# Side-chain replacements in a minibinder against a MADS-box protein

The target is a MADS-box domain-containing protein from Rosaceae.

Target sequence: MAKKRTKHELISHEPSRRATLKKRKASFFRKLNEITTLCGVIACAVIYDTSDTKVDVWPSPQEAFYVLEKFKNLPEER

Starting minibinder: DNKKYGIPVLIFAGSEETKKYMKILYEEAKKILEVAEELGAKKTRYFILAIDPGGSVSKEEKKLLDAIEKVIETGELPENIPEIYSFLNLNQ

Predicted starting complex, target first:
Amino acid sequence: MAKKRTKHELISHEPSRRATLKKRKASFFRKLNEITTLCGVIACAVIYDTSDTKVDVWPSPQEAFYVLEKFKNLPEER
Amino acid sequence: DNKKYGIPVLIFAGSEETKKYMKILYEEAKKILEVAEELGAKKTRYFILAIDPGGSVSKEEKKLLDAIEKVIETGELPENIPEIYSFLNLNQ
């Protein structure tokens, strides 16, 4: 795939890229919500990113712990 | 290892049908990690956990659960996570 316009790279600076990152994370979480709702699964996501907030948890730390507990109680496969 | 950043980890316990949709999320996470690297991120990990009714988990996946819980609690990434689960293959 040909790379996108180099204009973004030439005029880009950290605040604009940070705004882009935050928007993409939000879009990812919306898509995660849509797919998991459509499929009837419960889910969480944890993002570790040293360039930003460091740790983002979706939907919330409380809900993520709940999902983790559910996983811990699942049968172990061979 | 700072070169191991930018790889999503997907833990899915459920049907093969649902797994196909989870793969889409995995590919989207990879695109976001590329932006984070451009911003100078030295370590990034996306952990996506989804449970379909009736699912199961491997021993390796169960070990990862404790590490993920620690990231939420402490804000620190354990050193031994990325390699074991960076390649969670939806067909394997």
């Amino acid at each position: 795939m040909a790379k996108k316009r180099t204009k973004h790279e030439l005029i880009s600076h950290e605040p604009s890229r940070r705004a882009t990152l935050k928007k993409r994370k939000a879009s990812f979480f919306r898509k995660l919500n849509e797919i998991t709702t459509l499929c009837g699964v419960i889910a969480c996501a944890v993002i570790y990113d040293t360039s930003d907030t460091k740790v983002d948890v979706w939907p919330s730390p409380q809900e993520a712990f709940y999902v983790l507990e559910k996983f811990k109680n699942l049968p172990e496969e061979r | 290892d700072n070169k191991k950043y930018g790889i999503p980890v997907l833990i899915f316990a459920g049907s093969e049908e649902t797994k196909k949709y989870m793969k889409i999320l995995y590919e989207e996470a990879k695109k976001i990690l590329e932006v984070a690297e451009e911003l100078g991120a030295k370590k990034t990990r996306y952990f996506i956990l989804a449970i379909d009714p009736g699912g199961s988990v491997s021993k390796e996946e169960k070990k990862l659960l404790d590490a993920i819980e620690k990231v939420i609690e402490t804000g620190e990434l354990p050193e031994n996570i990325p390699e074991i689960y960076s390649f969670l293959n939806l067909n394997q």

Every structure and every effect on binding described here comes from computation, and none has been measured.

## The binder's second strand and its surroundings

The first mutant changes the binder's E to A at position 61 and L to V at position 77, and is expected to be a weaker binder than the starting design, which remains the incumbent. Position 61 has no lasting target contact either way. In a binder loop, V77 still rests against target Y48, as leucine does. The shorter side chain may cover that ring less well, though either replacement could be responsible.

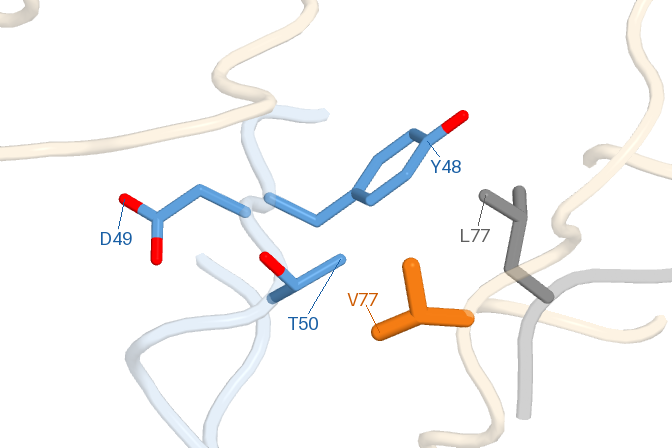
L to V at position 77, with the old side chain in gray, the new one in orange, and target Y48, D49 and T50 in blue. Only one of the repeated predictions is pictured each time, with dashes for its possible hydrogen bonds; the discussion ignores those that don't recur across predictions.

Next come L to R at position 39, L to M at position 49, A to G at position 50 and E to D at position 69. A much weaker binder is expected. In the binder's first helix, R39 gives up leucine's contacts with target R17, R18 and L21, plausibly repelled by the arginines. In the second helix, D69 keeps the salt bridge to target K72 but no longer reaches target F65 and L68. M49 and G50, on the second strand, keep their neighbors.

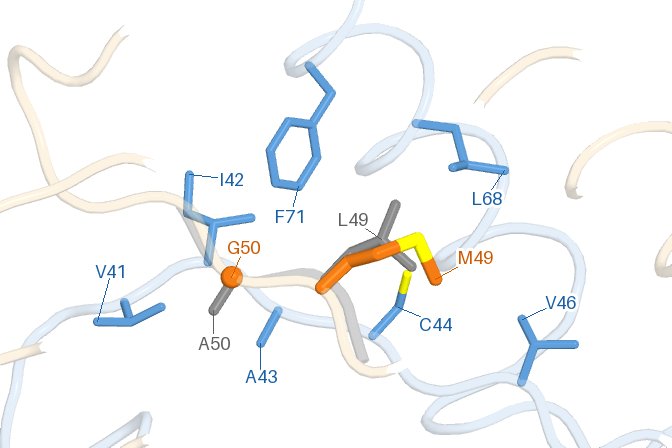
L to M at position 49 and A to G at position 50, near target C44, L68 and F71.

With K to E at position 43 and R to H at position 45, predicted binding is about the same, so the incumbent stays. Both positions keep their backbone hydrogen bonds, to target T50 and Y48 respectively, and H45 also leans against that tyrosine. Pairing through the main chain may explain why even a charge reversal is tolerated.

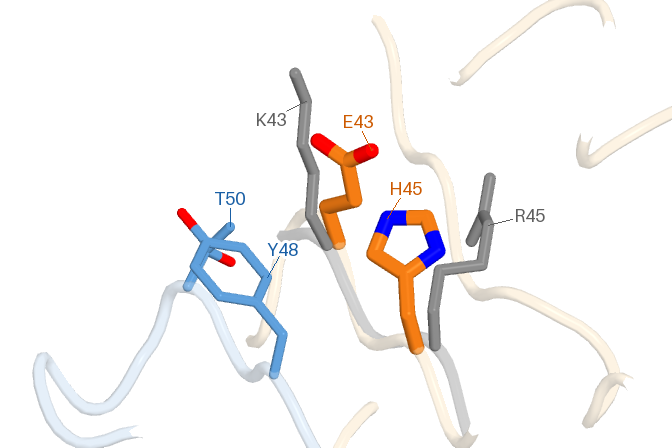
K to E at position 43 and R to H at position 45, beside target Y48 and T50.

The fourth mutant combines L to E at position 25, E to K at position 38, I to L at position 51 and I to K at position 72. It is expected to be a far weaker binder, and it cannot be placed reliably on the target. In the incumbent, L25 nestles among target F28, K31, L32 and I35, and I72 meets target V46, V57, P61 and F65. Putting charges into these largely nonpolar patches is the likeliest cause.

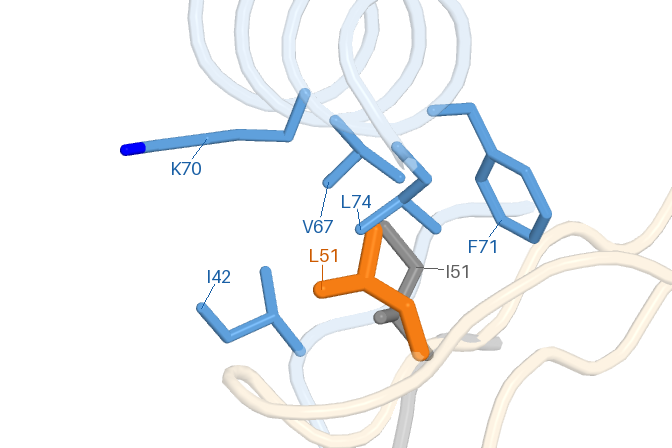
I to L at position 51, shown with target I42, K70, F71 and L74.

Changing K to Q at position 43 and I to M at position 51 should give a binder of similar strength. M51 preserves isoleucine's backbone bond to target I42 and its contacts with target K70, F71 and L74, suggesting room for another nonpolar shape. Q43 stays paired with target T50 and also meets target Y48. Neither replacement is kept.

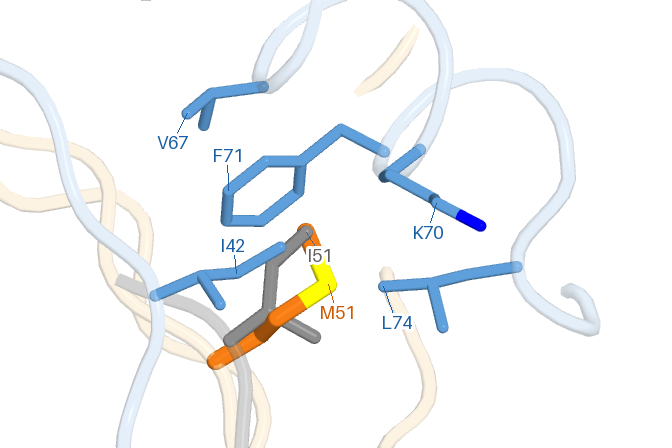
I to M at position 51, among target I42, K70, F71 and L74.

F to L at position 47 with L to M at position 49 is expected to make a much weaker binder. Both strand residues keep their partners: target V46 for position 47, and target C44, L68 and F71 for position 49. Elsewhere, binder K43 loses its backbone pairing with target T50, and binder I68 leaves target V46. These shifts hardly explain so large a drop, but M49 has now appeared in two steep losses, hinting that shape matters there.

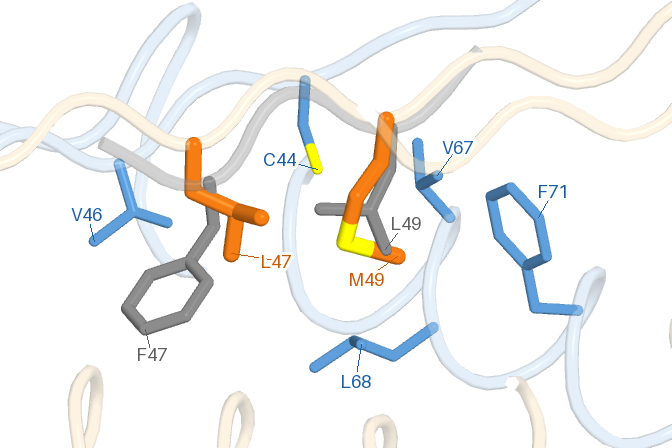
L to M at position 49 and F to L at position 47, facing target C44, V46, L68 and F71.

The next mutant has L to G at position 49 and L to N at position 65, and the prediction is a weaker binder. Glycine retains the backbone bond to target C44 but has no side chain to cover target L68 and F71. N65 hydrogen-bonds to the backbone of target L68 while losing target F71 and K72. The drop is smaller than in the methionine mutants, so a gap at position 49 may cost less than a poor fit, though the accompanying replacements differ.

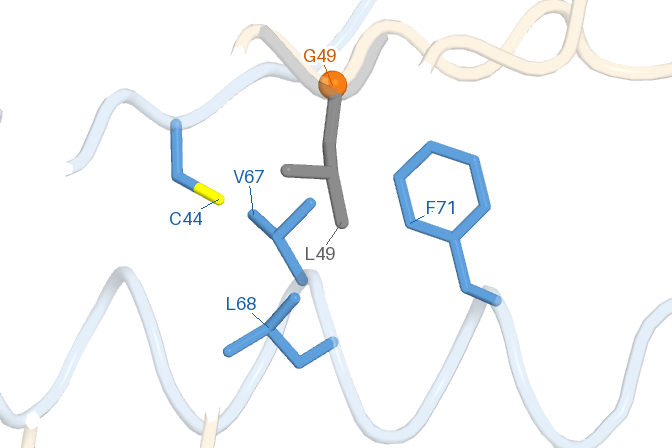
L to G at position 49, opposite target C44, V67, L68 and F71.

## The binder's helices and adjoining loops

Swapping E to R at position 28 and V to L at position 71 leaves expected binding essentially unchanged. R28 gains contact with target K31 but brings two positive charges together. L71 extends from target V55 to target V46 and Y48. Extra nonpolar contact may offset the repulsion, or both effects may be small, and the incumbent stands.

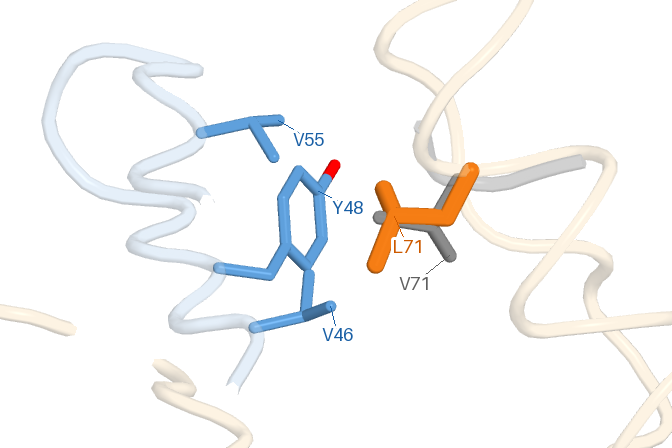
V to L at position 71, with target V46, Y48 and V55.

After G to S at position 55 and E to G at position 76, the design is expected to be a weaker binder. Both loop positions only graze the target before and after, so their own contacts explain little. Binder K43 loses its pairing with target T50, and binder Y46 leaves target F28. Glycine permits unusual backbone angles, so removing one and adding another could alter the loops.

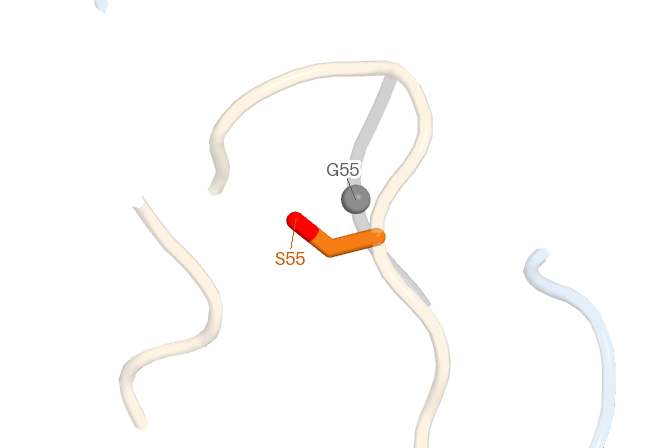
G to S at position 55, with no target residue near enough to show.

V to L at position 35 plus K to E at position 62 is predicted to give neither a stronger nor a weaker binder, and is not carried forward. L35 adds target T20 to its contacts with target L21 and R24. E62 loses lysine's hydrogen bonds to the backbone of target K72 and L74, and sits near the like charge of target E76. Either those bonds contribute little, or gains elsewhere compensate.

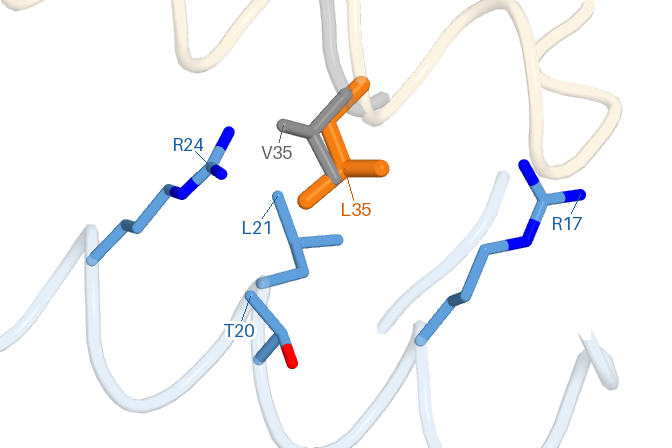
V to L at position 35, alongside target R17, T20, L21 and R24.

For M to R at position 22 and R to K at position 45, the expectation is again a comparable binder, and the incumbent holds. R22 drops methionine's contact with target I35, and K45 loses the backbone bond to target Y48. New contacts along the first helix, including binder Y21 with target L38, may make up the difference.

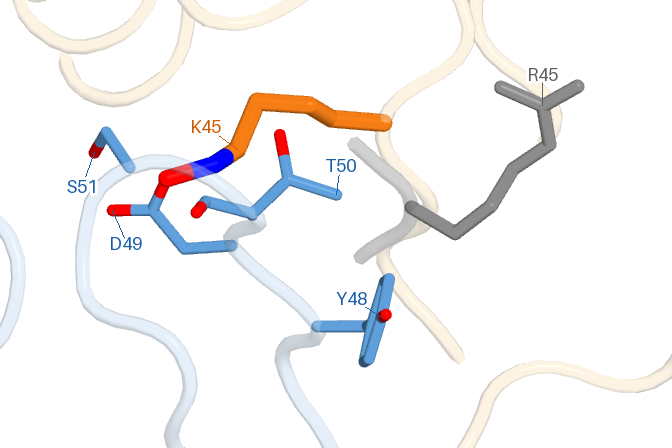
R to K at position 45 near target Y48, D49, T50 and S51, with the old binder superimposed on the new pose.

The twelfth mutant carries A to G at position 29, E to Q at position 38, E to K at position 61 and L to K at position 77. It is expected to be a weaker binder. G29 loses most of alanine's contact with target F28 and may loosen the helix, while Q38 and K61 have no regular target partner. K77 reaches beyond target Y48 to target T50, T53 and V55, a reminder that a wider footprint need not improve a design.

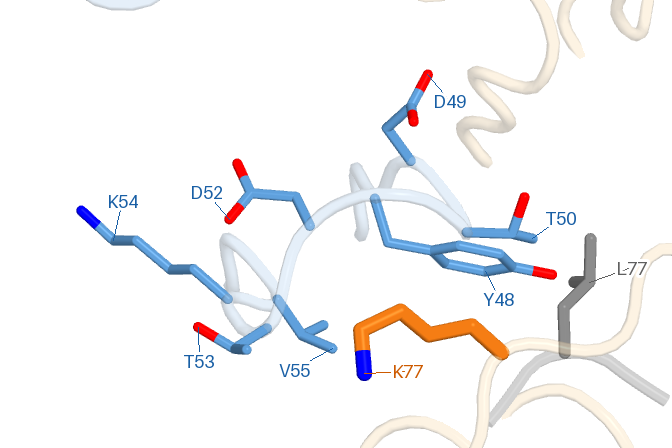
L to K at position 77, near target Y48, T50, T53 and V55.

A to Q at position 29, I to V at position 32, F to Y at position 47 and K to R at position 62 together yield a predicted weaker binder. Q29 and V32 both lose close contact with target F28, a plausible source of the decline. Y47 still lies against target V46. R62 keeps the hydrogen bonds to the backbone of target K72 and L74, but otherwise sits less snugly against that lysine.

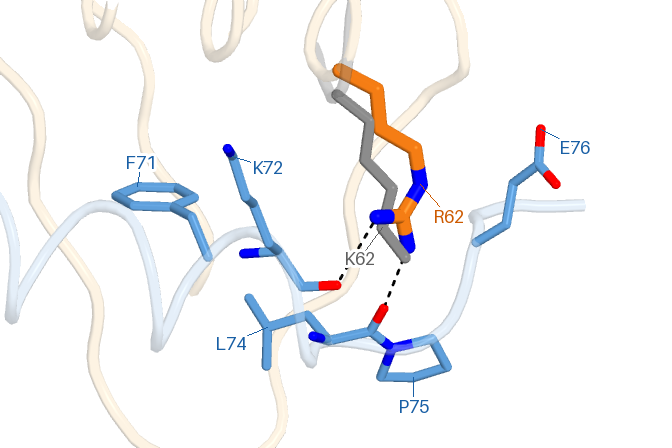
K to R at position 62, beside target F71, K72, L74, P75 and E76.

## The face shared by the first helix and second strand

With I to L at position 7 and Y to V at position 46, the mutant is expected to be a stronger binder and becomes the incumbent. Loop position 7 has no persistent target contact either way, and V46 meets target F28 and I47 just as tyrosine does. Along the first helix, binder Y21 gains target L38 and binder I24 gains target K31 and I35. Valine suits strands, and its smaller size may let the helix settle closer, but its effect is not isolated.

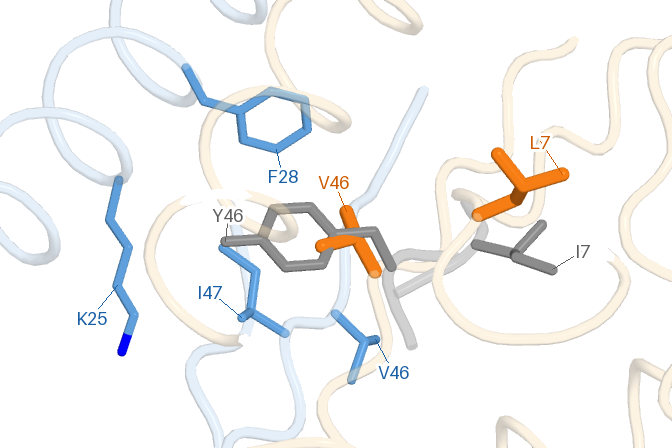
Y to V at position 46 and I to L at position 7, with target K25, F28, V46 and I47.

Onto that incumbent go A to I at position 36, E to K at position 38, T to M at position 44 and D to E at position 52. A stronger binder is expected, and all four are kept. Where alanine only brushes target L21, I36 presses against target L21 and D49, perhaps filling spare space. K38 gains contact with target R17 despite their like charges, M44 gives up a hydrogen bond to target D49, and E52 stays on target V41. No single replacement can take the credit.

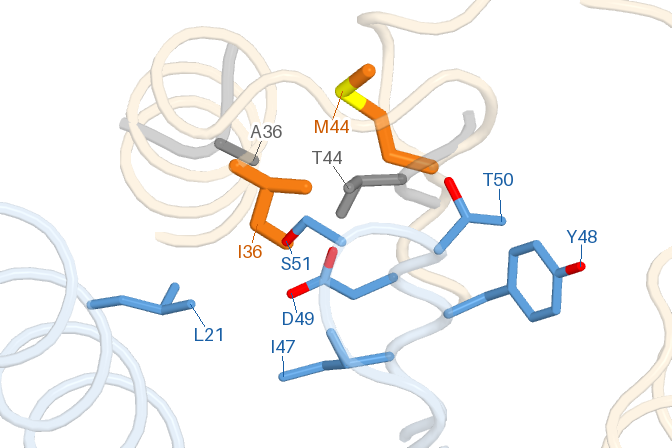
A to I at position 36 and T to M at position 44, near target L21, I47, Y48 and D49.

Changing L to K at position 49 and E to F at position 73 is expected to produce a far weaker binder. K49 keeps its backbone bond and still meets target F71, but loses leucine's nonpolar contacts with target C44 and L68. F73 lies against target F65, as glutamate does. The likelier culprit is the lysine, which brings a charge into a hydrophobic site.

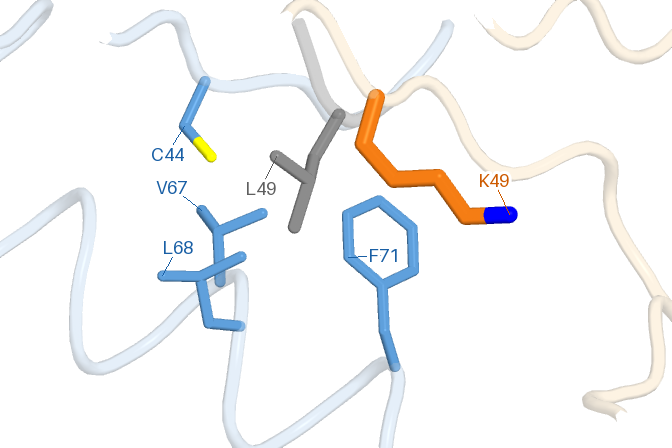
L to K at position 49, facing target C44, V67, L68 and F71.

The mutant with E to M at position 28 and E to D at position 61 is predicted to be a stronger binder and takes over as incumbent. M28 keeps target F28 and K31 and adds target S27, and its nonpolar chain probably suits the aromatic ring better. The shorter D61 no longer places a negative charge close to target E77. Either change, or both, could help.

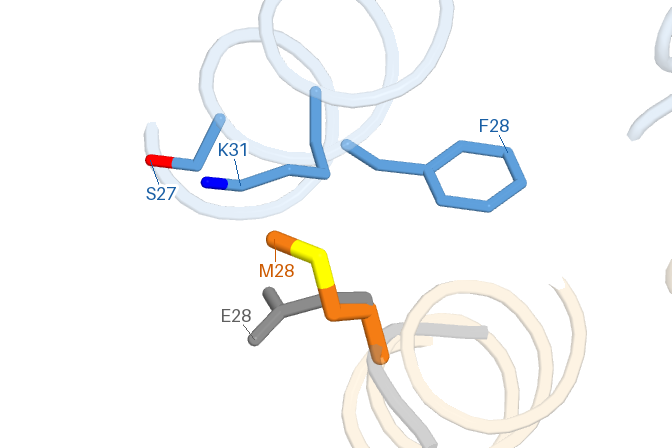
E to M at position 28, against target S27, F28 and K31.

## The edges of the interface

R to Y at position 45 with D to E at position 66 is expected to give a weaker binder. Y45 keeps the backbone bond to target Y48 and gains further contact with it. E66 loses aspartate's salt bridge to target K72, and binder K62 fits less closely against that lysine. The acid's length may therefore matter as well as its charge.

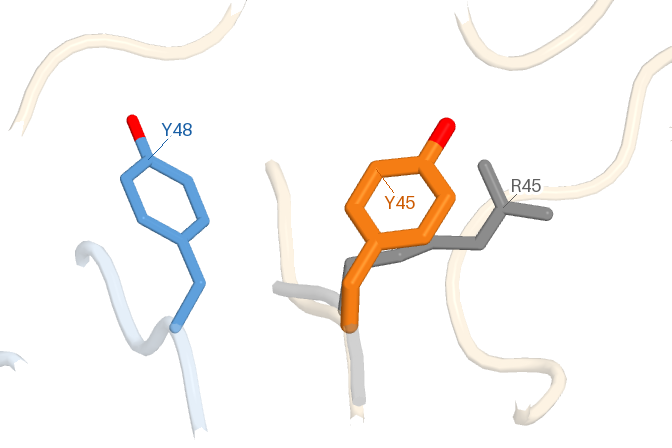
R to Y at position 45, next to target Y48.

Another mutant pairs L to E at position 39 with K to Q at position 62, and a weaker binder is predicted. E39 abandons target R17, R18 and L21, while Q62 keeps only the hydrogen bond to the backbone of target K72. Arginine and glutamate at position 39 both lose the same contacts, suggesting that this site prefers a nonpolar partner despite its positive charge.

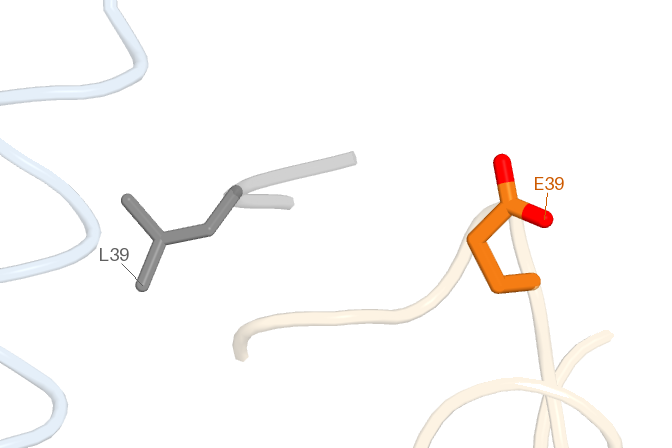
L to E at position 39, with the old binder superimposed on the new pose and no target residue near enough to show.

## The interface as a whole

The best design is the seventeenth mutant, which is expected to be a far stronger binder than the start. It carries L7, M28, I36, K38, M44, V46, E52 and D61.

Final sequence: DNKKYGLPVLIFAGSEETKKYMKILYEMAKKILEVIEKLGAKKMRVFILAIEPGGSVSKEDKKLLDAIEKVIETGELPENIPEIYSFLNLNQ

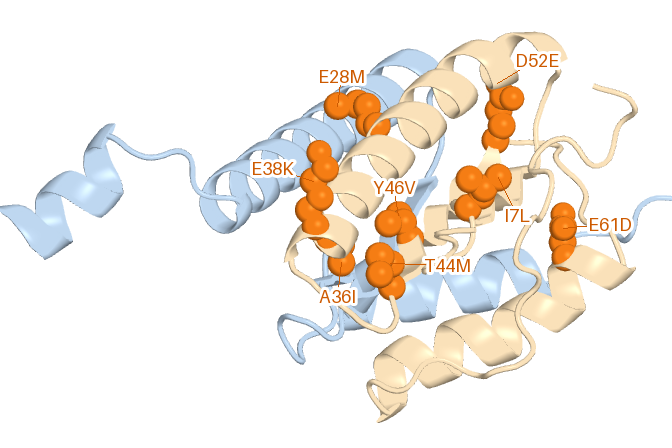
The final complex, with the target in pale blue, the binder in pale orange and side chains that differ from the start as orange spheres.

The predictions favor a binder strand whose positions 45, 47, 49 and 51 pair with the backbone of target Y48, V46, C44 and I42, flanked by nonpolar side chains. Because every mutant combines replacements, preferences at single positions remain inferences.

On one side, they favor covering target F28 with binder L25, M28, I32, I48 and a compact V46, keeping alanine at position 29, and meeting target L21 with aliphatic residues at positions 35, 36 and 39. On the other, they favor leucines at positions 49 and 65 against target L68 and F71, isoleucine or methionine at position 51, a hydrophobic residue at position 72, and binder D66 and E69 bridging to target K72.

Binder position 43, which works mainly through its backbone, appears tolerant. The predictions argue against charges at binder positions 25, 39, 49 and 72, against adding glycines, and especially against replacing L49, where even methionine appears only in mutants expected to bind far more weakly.